Review of a nanobody design against S-ribosylhomocysteine lyase

The starting design was a 120-residue nanobody (VHH) set against a mostly helical face of S-ribosylhomocysteine lyase from Pseudomonadota. All structures and binding outcomes described here came from computational prediction, not from measurement.

Target sequence: MTKTANDLSSLGWELDSMGELDHRLVKAPYIRLSSEKRGAQGDCVYVFDLRITQPNTSYMSTIQIHSLEHLFLAGFREHLPDSFISVAPMGCQTGFYLILLNEARARVVQKIYKKILTQILSMSEIPYANDKDCGQFTHHNIKEAQKIAKMLLHFESEWLGVFGVAA

Starting nanobody: DVQLVESGGGLVQPGGSLRLSCAASGDIFRRSLMGWYRQAPGKQRELVATITKSGTTDYADSVKGRFTISRDNAKNTVYLQMNSLRPEDTAVYYCNAKLFLGVNDSLHYWGQGTLVTVSS

Residues are numbered sequentially along each chain, not by an antibody scheme. In the binder's CDR1, the Arg31 backbone hydrogen-bonded to target His154, and Leu33 lay against target Lys150. In CDR2, Thr50, Thr52, Lys53, Ser54 and Asp58 met target Leu121 and the stretch from Lys150 to Glu158. In CDR3, Phe100 rested on target Met151, His154 and Phe155, Val103 touched target Thr53 and Ile148, and Asn104 hydrogen-bonded to target Gln64 and Lys147. Every mutation was made in the binder, on the best design so far, called the template.

Trial 1 combined Leu33→Lys and Phe100→Lys, replacing the leucine against target Lys150 and the ring on target Met151, His154 and Phe155. For this binder, the pair was predicted to hinder binding severely. No reliable pose emerged. Both mutations put positive charge near the target's Lys150 in place of hydrophobic packing, though their effects could not be separated.

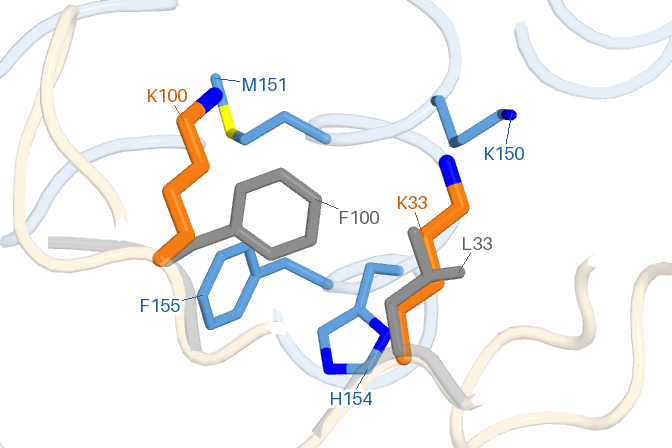
Leu33→Lys and Phe100→Lys overlaid on the template's pose near target Lys150, Met151, His154 and Phe155, with old side chains gray, new ones orange and target residues blue. Only one of the repeated predictions is pictured each time, with dashes for its possible hydrogen bonds; the text follows the consensus of the predictions, so the two can differ.

Trial 2 made Ser54→Tyr in CDR2, where the serine hydrogen-bonded to target Glu156. The predicted verdict on binding was much worse, and the variant could not be placed with confidence. A large ring may not have fitted where the loop passed close to the target.

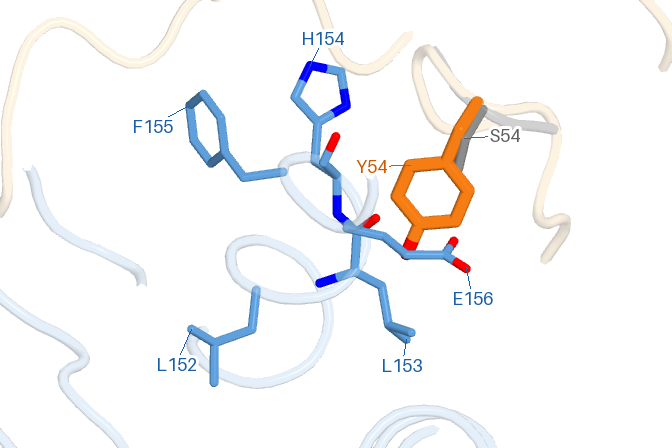
Ser54→Tyr overlaid on the template's pose, beside target residues Leu152 through Glu156.

Trial 3 made Thr50→Trp, removing a hydroxyl that hydrogen-bonded to target Lys150. Judged against the template, the variant's modelled hold on the target was firmer, and it became the new template. Trp50 packed against target Leu121 and Lys150, and binder Leu33 now also reached target His154. The broad indole probably suited the leucine and the hydrocarbon stem of the lysine. The gain came even though binder Asp58 lost its packing and salt bridge with Lys150, and binder Lys98 now lay near that same positive charge.

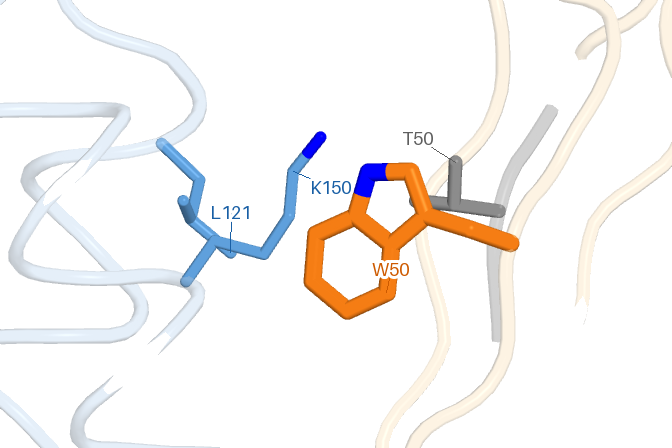
Thr50→Trp with target Leu121 and Lys150.

Trial 4 made Lys53→Arg in CDR2. The lysine packed on target His154, hydrogen-bonded to it through its own backbone, and formed a salt bridge with target Glu158. As a result of the mutation, predicted affinity fell. Arg53 kept the packing and the salt bridge but not the backbone hydrogen bond, which suggested that the bulkier group had shifted the loop.

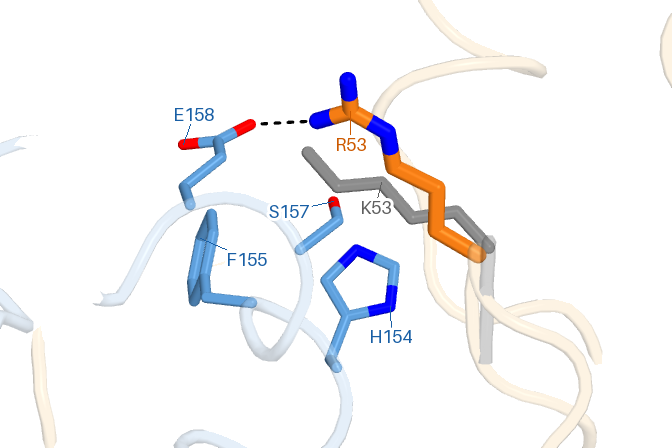
Lys53→Arg with target His154, Phe155, Ser157 and Glu158.

Trial 5 made Phe100→Leu, at a ring that by then touched target Lys150, Met151, His154 and Phe155. Once leucine was in the sequence, expected affinity was far lower, and no dependable pose was found. Hydrophobicity alone seemed insufficient here, perhaps because a smaller, branched side chain could not cover the patch as a flat ring did.

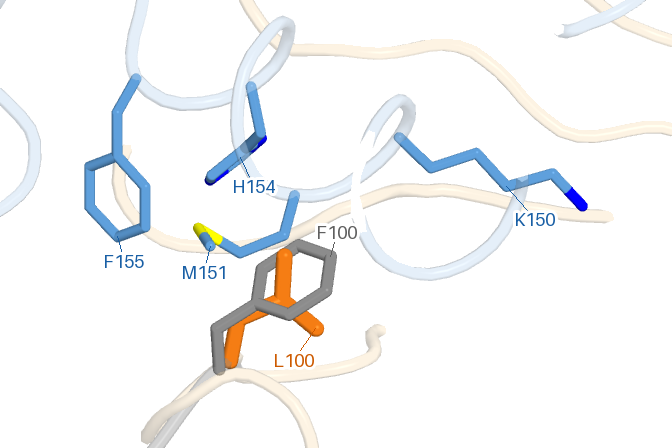
Phe100→Leu with target Lys150, Met151, His154 and Phe155.

Trial 6 paired Asp58→Tyr with Phe100→Tyr. The aspartate only grazed target Leu121, while the phenylalanine covered the patch just described. The variant's predicted affinity for the target increased, and both mutations were carried forward. Tyr58 packed on Leu121, and Tyr100 stayed on Met151, His154 and Phe155, though no longer on Lys150. Binder Ser54 lost its hydrogen bond to target Glu156, so that bond appeared dispensable. Better cover of Leu121 was a plausible source of the gain, but neither mutation was tested alone.

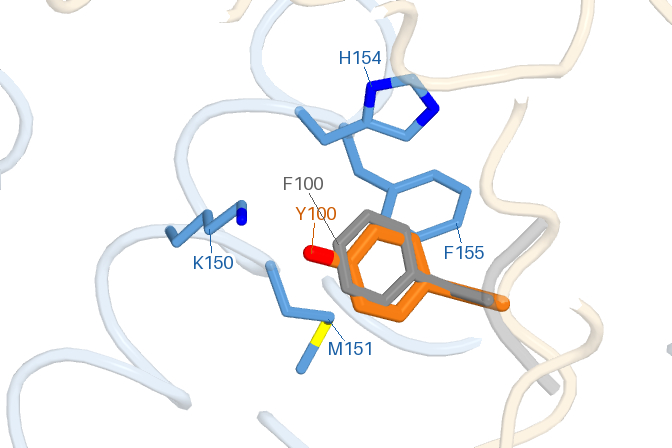
Phe100→Tyr with target Lys150, Met151, His154 and Phe155.

Trial 7 combined Arg31→Lys and Tyr100→Arg. Arg31 bonded to target His154 through its backbone, and Tyr100 lay on target Met151, His154 and Phe155. For this binder, the two together were computed to hinder binding greatly, leaving no trustworthy pose. Loss of the ring was the likelier cause, given the result with leucine at position 100, although a cost from Lys31 could not be excluded.

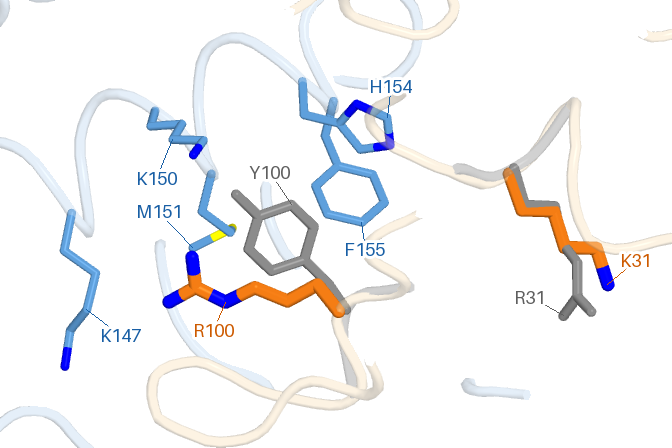
Arg31→Lys and Tyr100→Arg overlaid on the template's pose, near target Lys147, Lys150, Met151, His154 and Phe155.

Trial 8 made Tyr58→Glu, replacing the ring on target Leu121. The computed verdict was that binding worsened. Glu58 still touched Leu121, and binder Ser54 gained a hydrogen bond to the backbone of target Leu153. A carboxylate was presumably a poorer partner for leucine than an aromatic ring, in keeping with the earlier move away from aspartate.

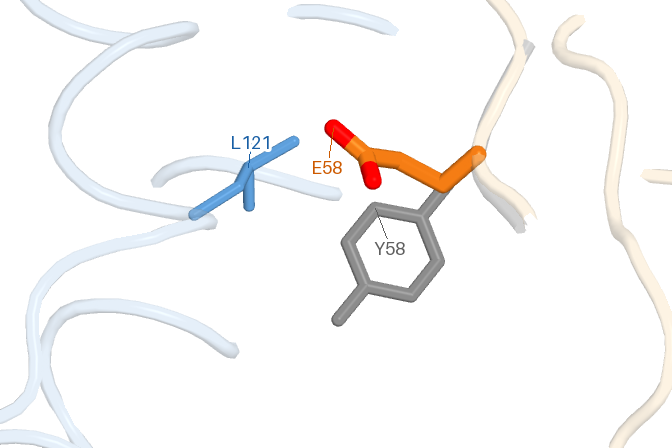
Tyr58→Glu with target Leu121.

Trial 9 joined the reversion Trp50→Thr with Val103→Pro. The tryptophan lay on target Leu121 and Lys150, and the valine on target Thr53, Ile148 and Met151. Against the template, the variant's predicted hold was far looser, with no convincing pose. The reversion gave up an earlier gain, and proline may also have distorted CDR3, but its share of the loss was unknown.

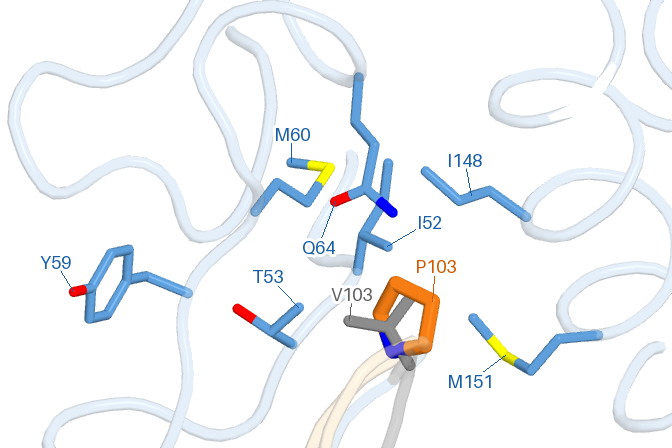
Val103→Pro with target Ile52, Thr53, Tyr59, Met60, Gln64, Ile148 and Met151.

Trial 10 made Leu33→Ile, at the CDR1 side chain touching target Lys150 and His154. As a result, much of the modelled affinity was lost. Ile33 touched the same residues, while over in CDR3 Asn104 lost its hydrogen bond to target Lys147. The contacts hardly explained so large a drop, though branching closer to the backbone may have disturbed a tight fit.

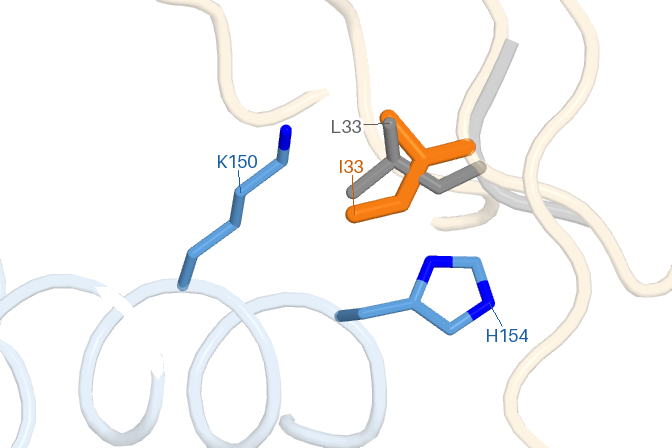
Leu33→Ile with target Lys150 and His154.

Trial 11 made Leu33→Tyr, again replacing the leucine on target Lys150 and His154. With tyrosine in the sequence, affinity was predicted to be much lower, and the pose was too uncertain to interpret. Together with the isoleucine result, this suggested a space that closely matched leucine in size and shape.

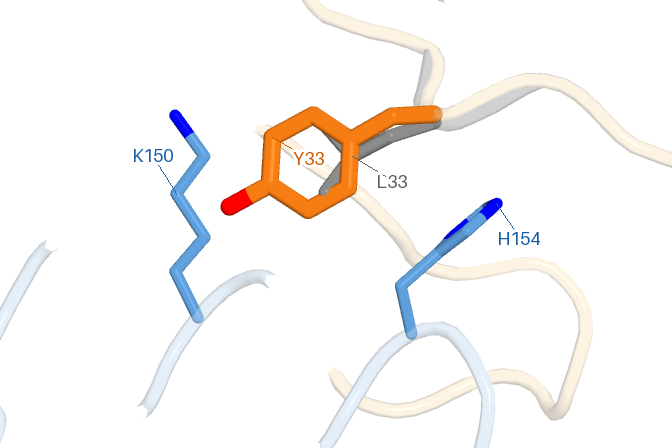
Leu33→Tyr overlaid on the template's pose, near target Lys150 and His154.

Trial 12 made Lys53→Asn. In this template the lysine packed on target His154 and Phe155, with its backbone bond to His154 and its salt bridge to target Glu158 intact. The variant's expected affinity decreased sharply. Asn53 retained only the packing on His154. It was probably too short to reach Glu158, and, as with arginine, the backbone bond was gone.

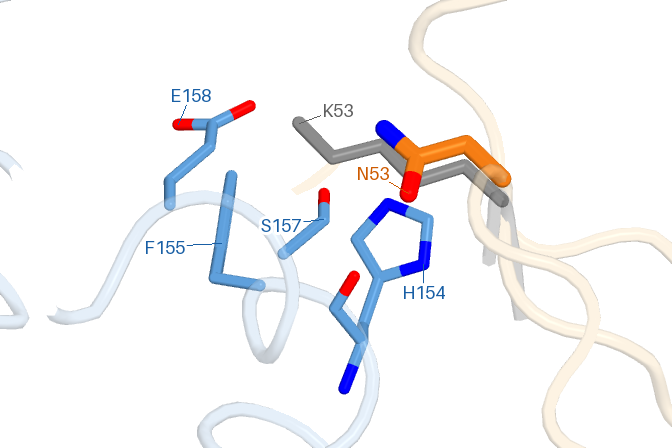
Lys53→Asn with target His154, Phe155, Ser157 and Glu158.

Trial 13 made Lys98→Glu in CDR3, where the lysine sat close to target Lys150. For this binder, the charge reversal was predicted to help binding, and the variant became the template. Glu98 formed a salt bridge with Lys150. The likely reason was that a repulsion had become an attraction, giving Lys150 an acidic partner again after it had parted from binder Asp58.

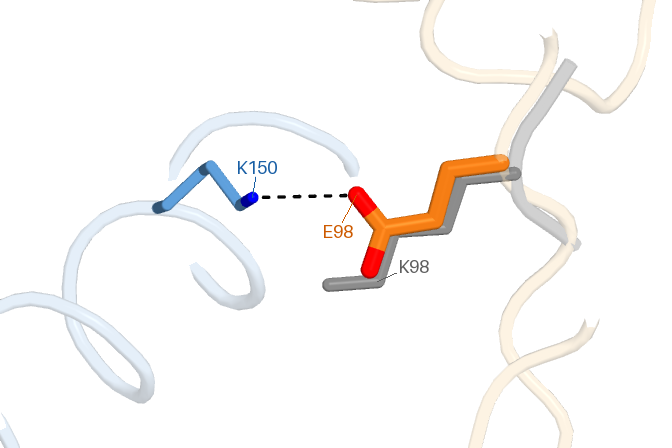
Lys98→Glu with target Lys150.

Trial 14 combined Ser54→Arg and Asn104→Leu. The serine only brushed target Leu153, Glu156 and Ser157, while the asparagine hydrogen-bonded to target Gln64 and Lys147. The modelled verdict on binding was far worse. Arg54 packed on target Ser157, and Leu104 on target Thr53 and Ile148. Binder Val103 left Ile148 for target Ala28 and Ile52, and binder Thr52 came away from target Leu153. Both loops thus seemed to have shifted, and the cause could have been bulk at position 54, the lost hydrogen bonds at 104, or both.

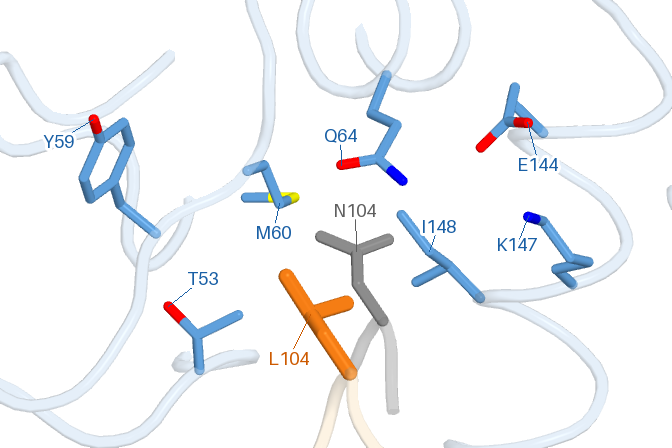
Asn104→Leu with target Thr53, Tyr59, Met60, Gln64, Glu144, Lys147 and Ile148.

Trial 15 made Thr52→Ile in CDR2, where the threonine rested on target Leu153 and His154. Compared with the template, the variant's computed grip was much looser. The isoleucine touched the same residues, but neighbouring Lys53 lost its backbone bond to His154 and its packing on His154 and Phe155. The larger side chain may have pushed the loop off the helix.

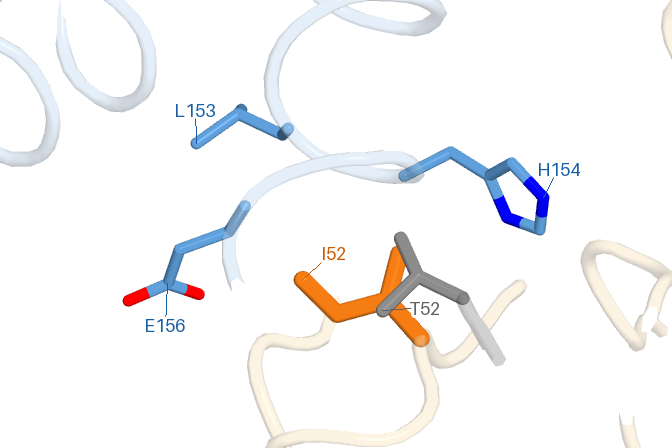
Thr52→Ile with target Leu153, His154 and Glu156.

Trial 16 made Thr52→Leu, replacing the same threonine on target Leu153 and His154. This mutation cost a great deal of predicted affinity. Leu52 kept those contacts, and binder Lys53 suffered the same losses as in the previous trial. Since differently branched side chains behaved alike, threonine's small size or its hydroxyl was probably what kept the loop seated.

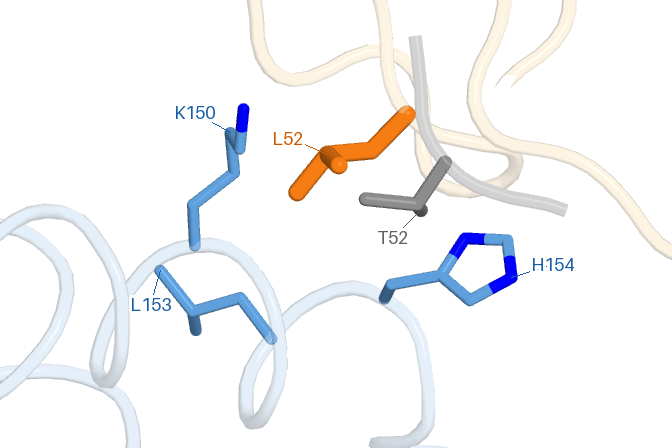
Thr52→Leu with target Lys150, Leu153 and His154.

Trial 17 made Lys53→Gln, at the residue that engaged target His154, Phe155 and Glu158. Once glutamine was in the sequence, expected affinity was about unchanged, and the template kept its lysine. Gln53 preserved the backbone bond and packing with His154, added a hydrogen bond to that residue's backbone, and hydrogen-bonded to Glu158, though it lost Phe155. Positive charge therefore seemed optional. Lysine and glutamine both reached Glu158 while keeping the backbone bond, which neither arginine nor asparagine had managed.

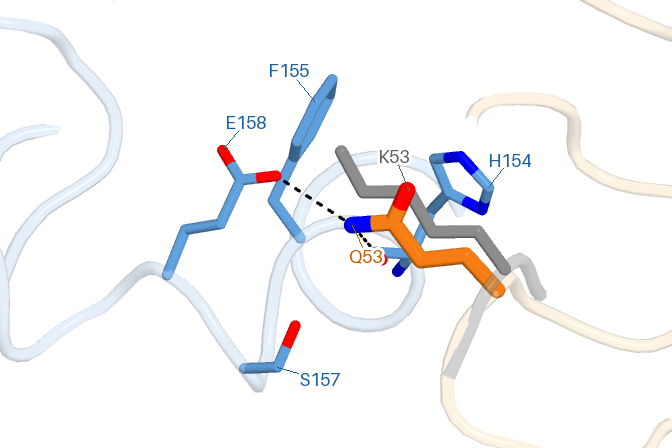
Lys53→Gln with target His154, Phe155, Ser157 and Glu158.

The best design overall was the one from trial 13, carrying Thr50→Trp, Asp58→Tyr, Lys98→Glu and Phe100→Tyr. It was predicted to bind far better than the start, with a confidently modelled interface in which binder Thr56 also hydrogen-bonded to target Glu156.

Final nanobody: DVQLVESGGGLVQPGGSLRLSCAASGDIFRRSLMGWYRQAPGKQRELVAWITKSGTTYYADSVKGRFTISRDNAKNTVYLQMNSLRPEDTAVYYCNAELYLGVNDSLHYWGQGTLVTVSS

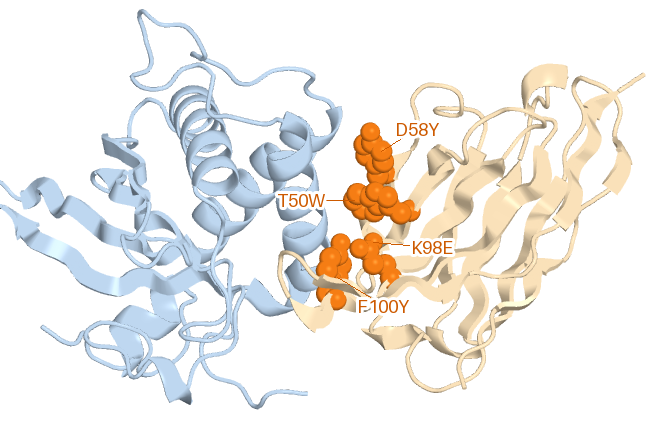
The whole final complex, with the target pale blue, the binder pale orange and side chains that differ from the start shown as orange spheres.

The predictions favored a binder built around the target's helical surface from Lys150 to Glu158, together with Leu121. They favored aromatic side chains at three binder positions: tryptophan at 50 across Leu121 and Lys150, tyrosine at 58 on Leu121, and tyrosine or phenylalanine at 100 on Met151, His154 and Phe155. Target Lys150 was best served by packing along its stem and an acid at binder position 98. Around target His154, the models preferred leucine at binder position 33, threonine at 52, and lysine or glutamine at 53, with the backbone bond from 53 intact. Binder Arg31, Val103 and Asn104 held their contacts in the best design, but were only changed alongside other residues, so their individual needs remained open. The predictions argued against positive charge near target Lys150, an acid facing target Leu121, and, in the binder, a non-aromatic residue at 100, added bulk at 52 or 54, and even a modest change of shape at 33.